Substitutions in an antibody Fv against Halothiobacillus glutaredoxin

The target was glutaredoxin from Halothiobacillus, with the sequence: MSEQTGSSSDTSSDVPIVEVYLSAFCPYCHFAKRLLKEQGLEFSTISVDFHSDRRAEMEQRSGRETVPQIFIGQTHVGGYDDLSALVSSGKLPALLEKERTRPHIQPNVQPDVHE

The starting Fv, numbered sequentially along each chain, was: VH: QVQLQQSGAELVKPGASVKLSCKASGYTSTSPSFYWVKQRPGQGLEWIGEINHRNGNTNFNEKFKSKATLTVDKSSSTAYMQLSSLTSEDSAVYYCTREYGSGYWGQGTLVTVSA VL: DIQMTQSPASLSVSVGETVTITCRASENIDNALAWYQQKQGKSPQLLVYAASKLLDGVPSRFSGSGSGTQYSLKINSLQSEDFGSYYCQHSVLRPETFGGGTKLEIK

All structures here were computed rather than measured, so every effect on binding is a prediction.

The first design combined H:S29A in CDR-H1 with H:E50L and H:N52D in CDR-H2 (H: and L: mark the binder's heavy and light chains, and target residues have no prefix). H:S29 had only grazed T66, H:E50 had packed against Y28 and hydrogen-bonded to it, and H:N52 had hydrogen-bonded to D81. Compared with the starting Fv, the set was predicted to reduce affinity, and it was dropped. No reliable pose emerged, so the new contacts were unknown. Leucine cannot supply the glutamate's hydrogen bond, and an aspartate beside D81 would bring like charges together, so either may have contributed.

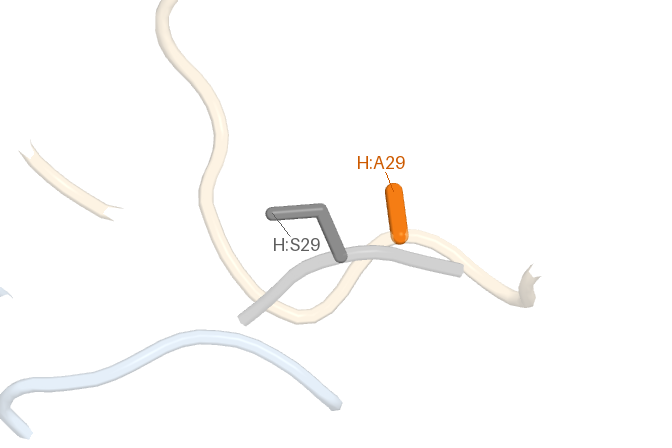
H:S29A overlaid on the earlier pose, with the old side chain gray and the new one orange; target residues are blue in the close-ups, but none lay near enough to draw here. Only one of the repeated predictions is pictured each time, with dashes for its possible hydrogen bonds; the text follows the consensus of the predictions, so the two can differ.

The second design paired H:G103A in CDR-H3 with L:L93N in CDR-L3. The glycine had made no consistent contact, and the leucine had brushed F31 and R34. Against the running best, still the starting Fv, the pair was predicted to leave a poorer binder. Again the model could not place the Fv with confidence, and the faint original contacts offered little explanation. The pair was not kept.

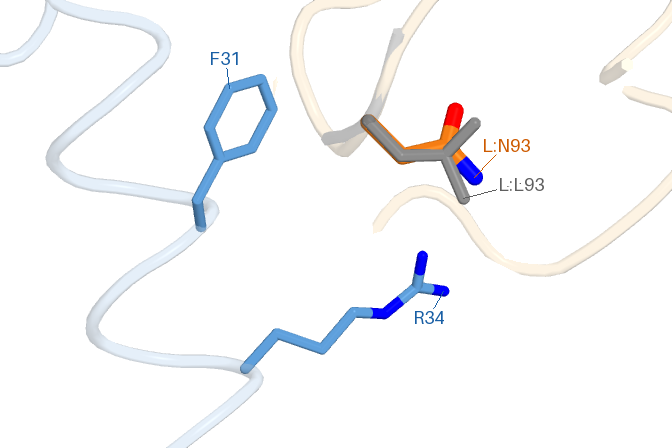
L:L93N overlaid on the earlier pose, beside target F31 and R34.

The third design carried H:Y35F, H:R54S and L:S91A. H:Y35 in CDR-H1 had lightly touched P27 and Y28, H:R54 in CDR-H2 had sat near the similarly charged R64, and L:S91 in CDR-L3 had packed against P27. With the running best as the baseline, the set sharply lowered predicted affinity and was discarded. There was no dependable pose to inspect. Any relief of charge repulsion was apparently outweighed, perhaps by the removal of two hydroxyl groups near P27, but the three effects could not be separated.

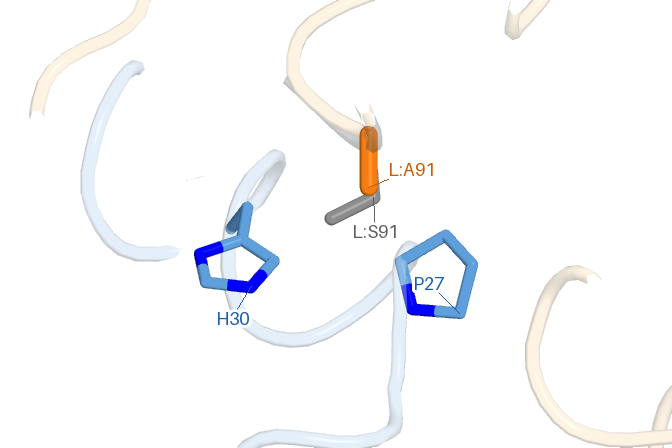
L:S91A overlaid on the earlier pose, with target P27 and H30.

The fourth design combined H:G103A with L:R94Y in CDR-L3. H:G103 had lacked a steady partner, while L:R94 had hydrogen-bonded to Y28 and packed against F31. The pair likely won on predicted binding by a wide margin and became the running best. L:Y94 packed against the helical residues P27 and Y28, and H:A103 against the loop residue F50. Elsewhere, H:P32 gained contact with T66 and L:Y49 with D49. A flat aromatic ring suits a surface of proline and tyrosine rings, and alanine offers a methyl group to a phenylalanine, so both changes were plausible contributors. H:G103A had already appeared in a losing pair, which suggested that its value depended on what accompanied it.

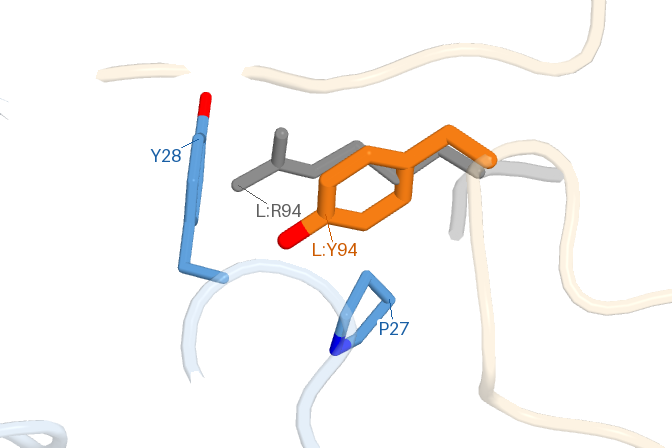
L:R94Y with target P27 and Y28, the old binder overlaid on the new pose.

The fifth design introduced H:S29T in CDR-H1 and H:G101L in CDR-H3. In the running best, H:S29 had held no stable contact and H:G101 had just reached F25. The pair had essentially no effect on predicted binding and was not carried forward. Neither new side chain engaged the target steadily. H:S102 picked up packing against F25, while L:Y49 lost its contact with D49. The added bulk probably achieved little because it found no surface to cover.

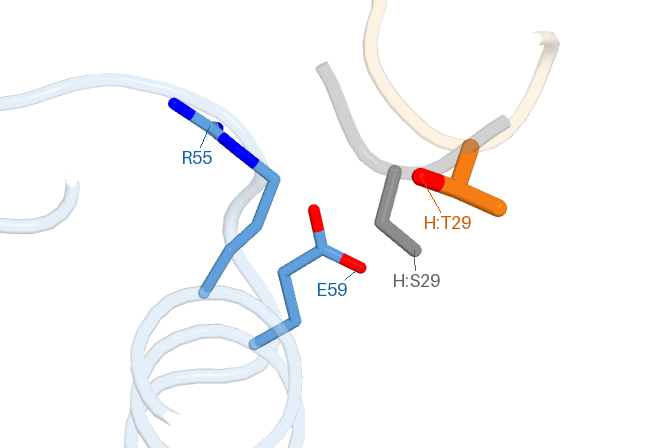
H:S29T with target R55 and E59.

The sixth design made the single substitution L:Y94N, replacing the ring that had packed against P27 and Y28. Compared with the running best, it was predicted to reduce affinity greatly, and the tyrosine stayed. The asparagine kept only a marginal contact with P27. With nothing else changed, this was direct evidence that the position mattered, most likely because a short polar amide could not cover the two target rings.

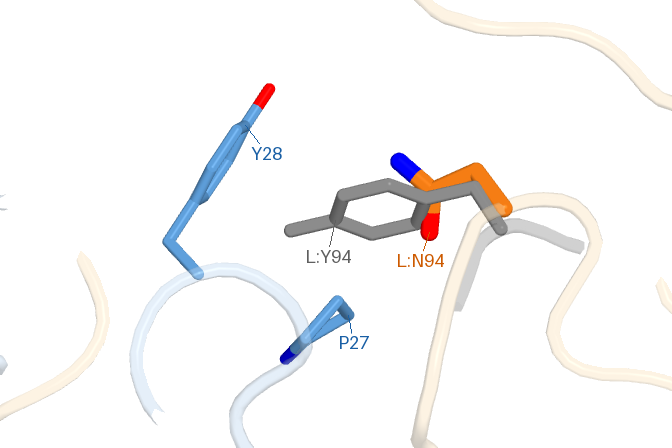
L:Y94N with target P27 and Y28.

The seventh design combined H:N59R in CDR-H2 with H:Y100N in CDR-H3. H:N59 had skimmed Y28, and H:Y100 had packed against F25, D49 and F50. Against the running best, the pair was predicted to leave the binder about unchanged, and it was not adopted. The longer arginine packed against Y28 and hydrogen-bonded to it, while H:N100 retained F25 and D49 but no longer reached F50. A gain at one site may have offset a loss at the other, or both may have been minor.

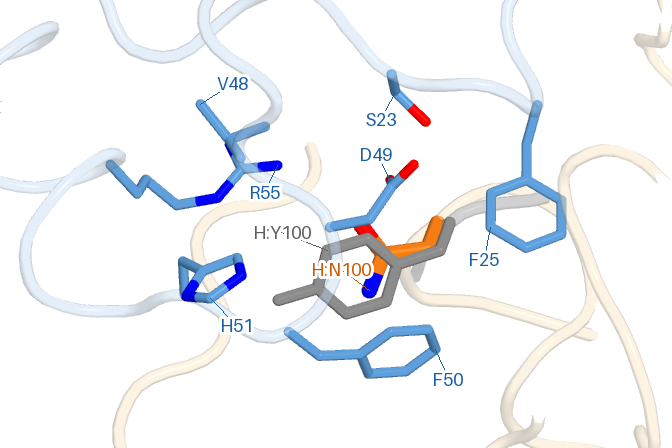
H:Y100N with target S23, F25, V48, D49, F50, H51 and R55.

The eighth design tested L:Y94V, again removing the ring that had rested on P27 and Y28. With the running best as the baseline, it lowered predicted affinity and was set aside. The valine made no steady contact, and a new hydrogen bond from H:Y100 to the V48 backbone did not make up the difference. Hydrophobic character alone seemed insufficient at L:94, presumably because valine lacks the tyrosine's reach and flat face.

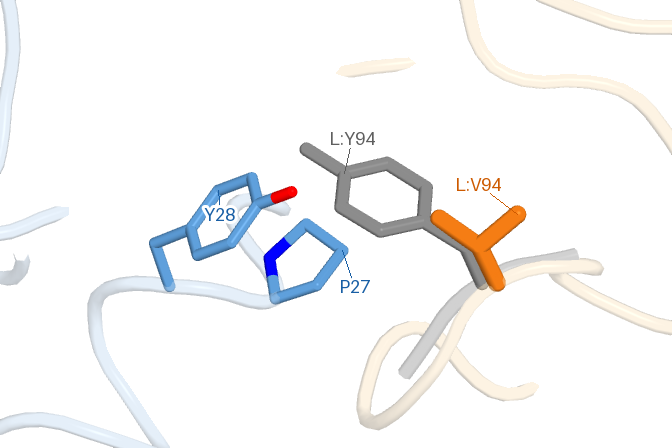
L:Y94V with target P27 and Y28.

The ninth design put a serine in place of the same tyrosine, L:Y94S, at the contact with P27 and Y28. It likely lost heavily on predicted binding against the running best, which was retained. No trustworthy pose was obtained. Serine keeps a hydroxyl but no ring, so the result agreed with the asparagine and valine designs in suggesting that the large aromatic surface was the useful part.

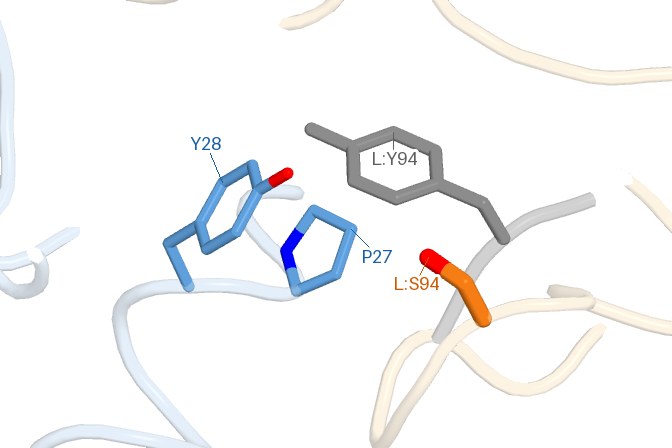
L:Y94S with target P27 and Y28.

The tenth design reversed a charge in CDR-L3 with L:E96K. The glutamate had packed against P27. The substitution improved predicted binding and joined the running best. The lysine preserved that packing and added a hydrogen bond to the F25 backbone, although H:Y100 lost its packing against F25 and L:S91 lost a hydrogen bond to the A24 backbone. Lysine can lay its aliphatic stem against a proline while donating a hydrogen bond to a backbone carbonyl, which a charged glutamate cannot donate. That probably accounted for the gain.

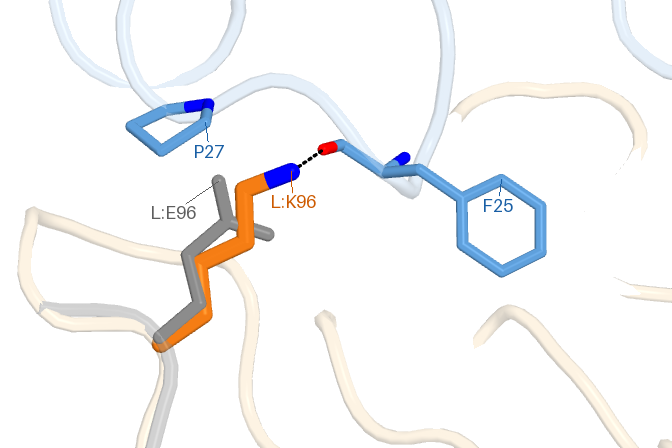
L:E96K with target F25 and P27.

The eleventh design brought together H:P32G in CDR-H1, L:A32Q in CDR-L1 and L:L93N in CDR-L3. H:P32 had made glancing contacts with R55, E65 and T66, L:A32 had only just met A24, and L:L93 had packed against F31. Compared with the running best, the set was predicted to enhance affinity, and all three substitutions were carried forward. L:Q32 packed against A24 and hydrogen-bonded to the backbone of A24 and C26. L:N93 still packed against F31, and H:G32 had no consistent contact. The glutamine offered the clearest explanation, since its long amide side chain could reach loop backbone that alanine could not, but it was not tested alone. L:L93N had now appeared in both a losing and a winning combination, leaving its own effect unclear.

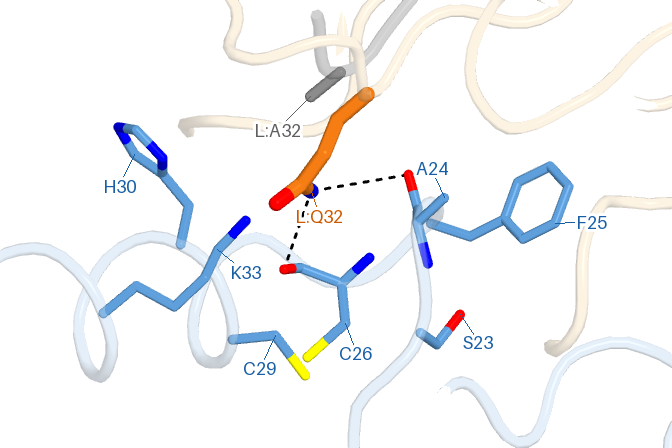
L:A32Q with target S23, A24, F25, C26, C29, H30 and K33.

The twelfth design made one substitution in CDR-L3, L:S91I, where the serine had packed against F25. Against the running best, it was predicted to leave a much poorer binder, and the serine was kept. The isoleucine touched more of the target, packing against F25, C26 and P27, and H:Y100 regained F25. However, L:Q32 lost both its packing and its backbone hydrogen bond at A24, and L:D30 lost its salt bridge with K33. The branched side chain probably crowded this part of the interface and displaced neighboring contacts worth more than the new ones.

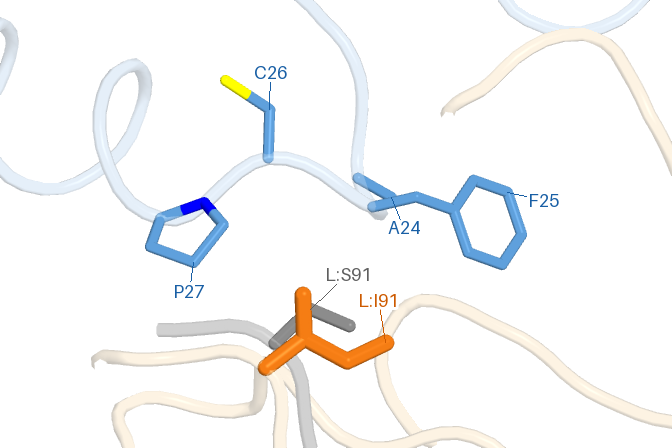
L:S91I with target A24, F25, C26 and P27.

The thirteenth design paired H:G101I in CDR-H3 with L:Y49W in the framework. The glycine had grazed F25, and the tyrosine had packed against F25, D49 and F50. With the running best as the baseline, the pair lowered predicted affinity substantially and was dropped. H:I101 brushed F50, while L:W49 kept the tyrosine's partners and added A24. These contacts did not explain the loss. Leucine at H:101 had been tolerated in an earlier pair, but that did not establish whether the beta-branched isoleucine or the larger tryptophan was responsible here.

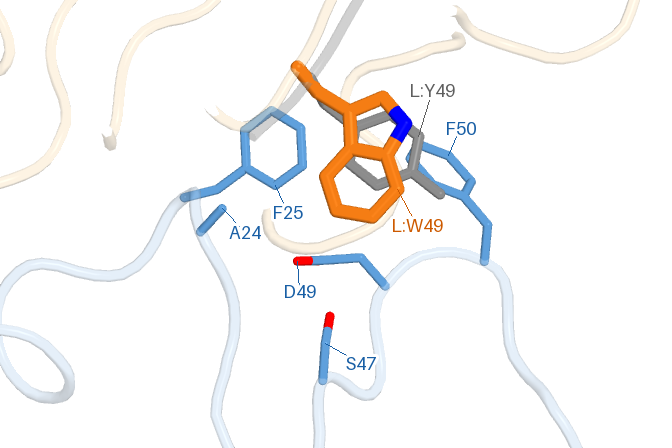
L:Y49W with target A24, F25, S47, D49 and F50.

The fourteenth design combined H:S31K in CDR-H1 with L:V92T and L:Y94A in CDR-L3. H:S31 had hydrogen-bonded to E65, L:V92 had packed against H30, and L:Y94 against P27 and Y28. The set likely lost by a wide margin on predicted binding, and the running best stood. The complex could not be modelled with confidence. Removing the L:94 ring was a likely cause given the single substitutions there, so the result said little about the lysine or the threonine.

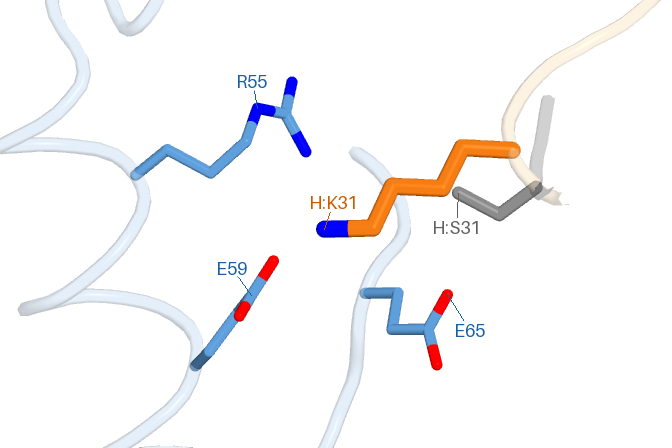
H:S31K overlaid on the earlier pose, with target R55, E59 and E65.

The fifteenth design paired H:N59M in CDR-H2 with L:D30Q in CDR-L1. H:N59 had lightly touched Y28. L:D30 had packed against H30 and formed a salt bridge with K33, while also lying near the acidic E115. The pair weakened predicted binding and was not kept. The methionine's contact with Y28 remained faint, and the glutamine retained only the packing against H30. The attraction to K33 may have been worth more than the relief of repulsion from E115, although the methionine could also have contributed.

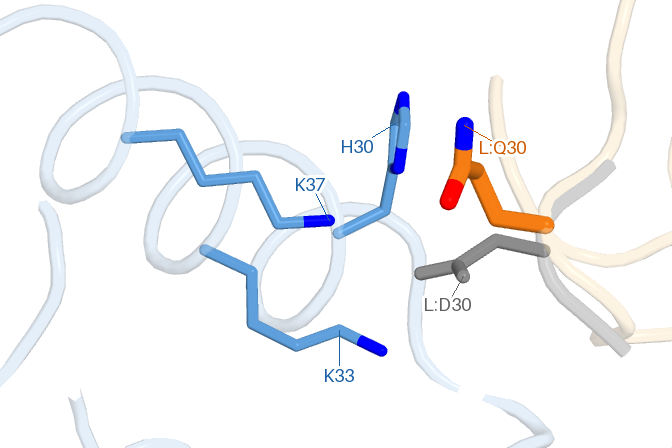
L:D30Q with target H30, K33 and K37.

The best design overall was the eleventh, which carried H:P32G, H:G103A, L:A32Q, L:L93N, L:R94Y and L:E96K. It had a confidently modelled interface and was predicted to bind far better than the starting Fv. Its sequence was: VH: QVQLQQSGAELVKPGASVKLSCKASGYTSTSGSFYWVKQRPGQGLEWIGEINHRNGNTNFNEKFKSKATLTVDKSSSTAYMQLSSLTSEDSAVYYCTREYGSAYWGQGTLVTVSA VL: DIQMTQSPASLSVSVGETVTITCRASENIDNQLAWYQQKQGKSPQLLVYAASKLLDGVPSRFSGSGSGTQYSLKINSLQSEDFGSYYCQHSVNYPKTFGGGTKLEIK

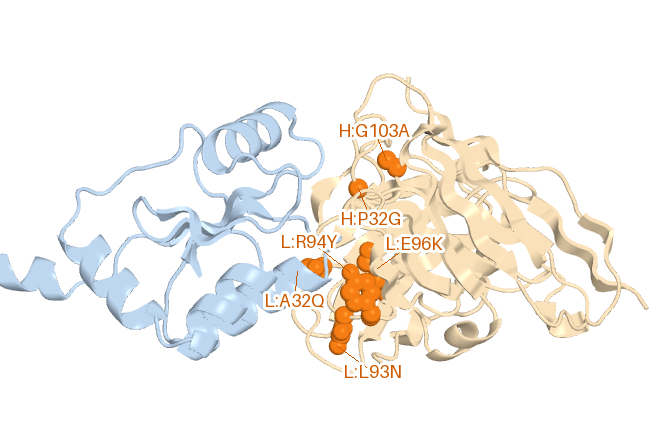
The whole final complex, with the target pale blue, the binder pale orange and the side chains that differ from the start as orange spheres.

The predictions favored a binder that gripped the target from A24 to K33, mainly through the light chain. The best-supported preferences were a large aromatic ring at L:94 over P27 and Y28, a lysine at L:96 packing against P27 and bonding to the F25 backbone, and a small serine at L:91. With less direct evidence, they favored a long amide at L:32 for the A24 and C26 backbone and an acid at L:30 facing K33. L:V92 and L:N93 covered H30 and F31. The aromatic patch of F25 and F50 was met by hydrophobic and aromatic side chains from L:L46, L:Y49, L:L55 and H:A103, while H:Y100 and H:S31 hydrogen-bonded to R55 and E65, though none of these was tested alone.

The predictions disfavored short side chains at L:94, whether polar or hydrophobic, a bulky isoleucine at L:91, and the joint enlargement of H:101 and L:49. Extra packing was no guarantee of better predicted binding, especially when it came at the cost of nearby backbone hydrogen bonds and the salt bridge to K33.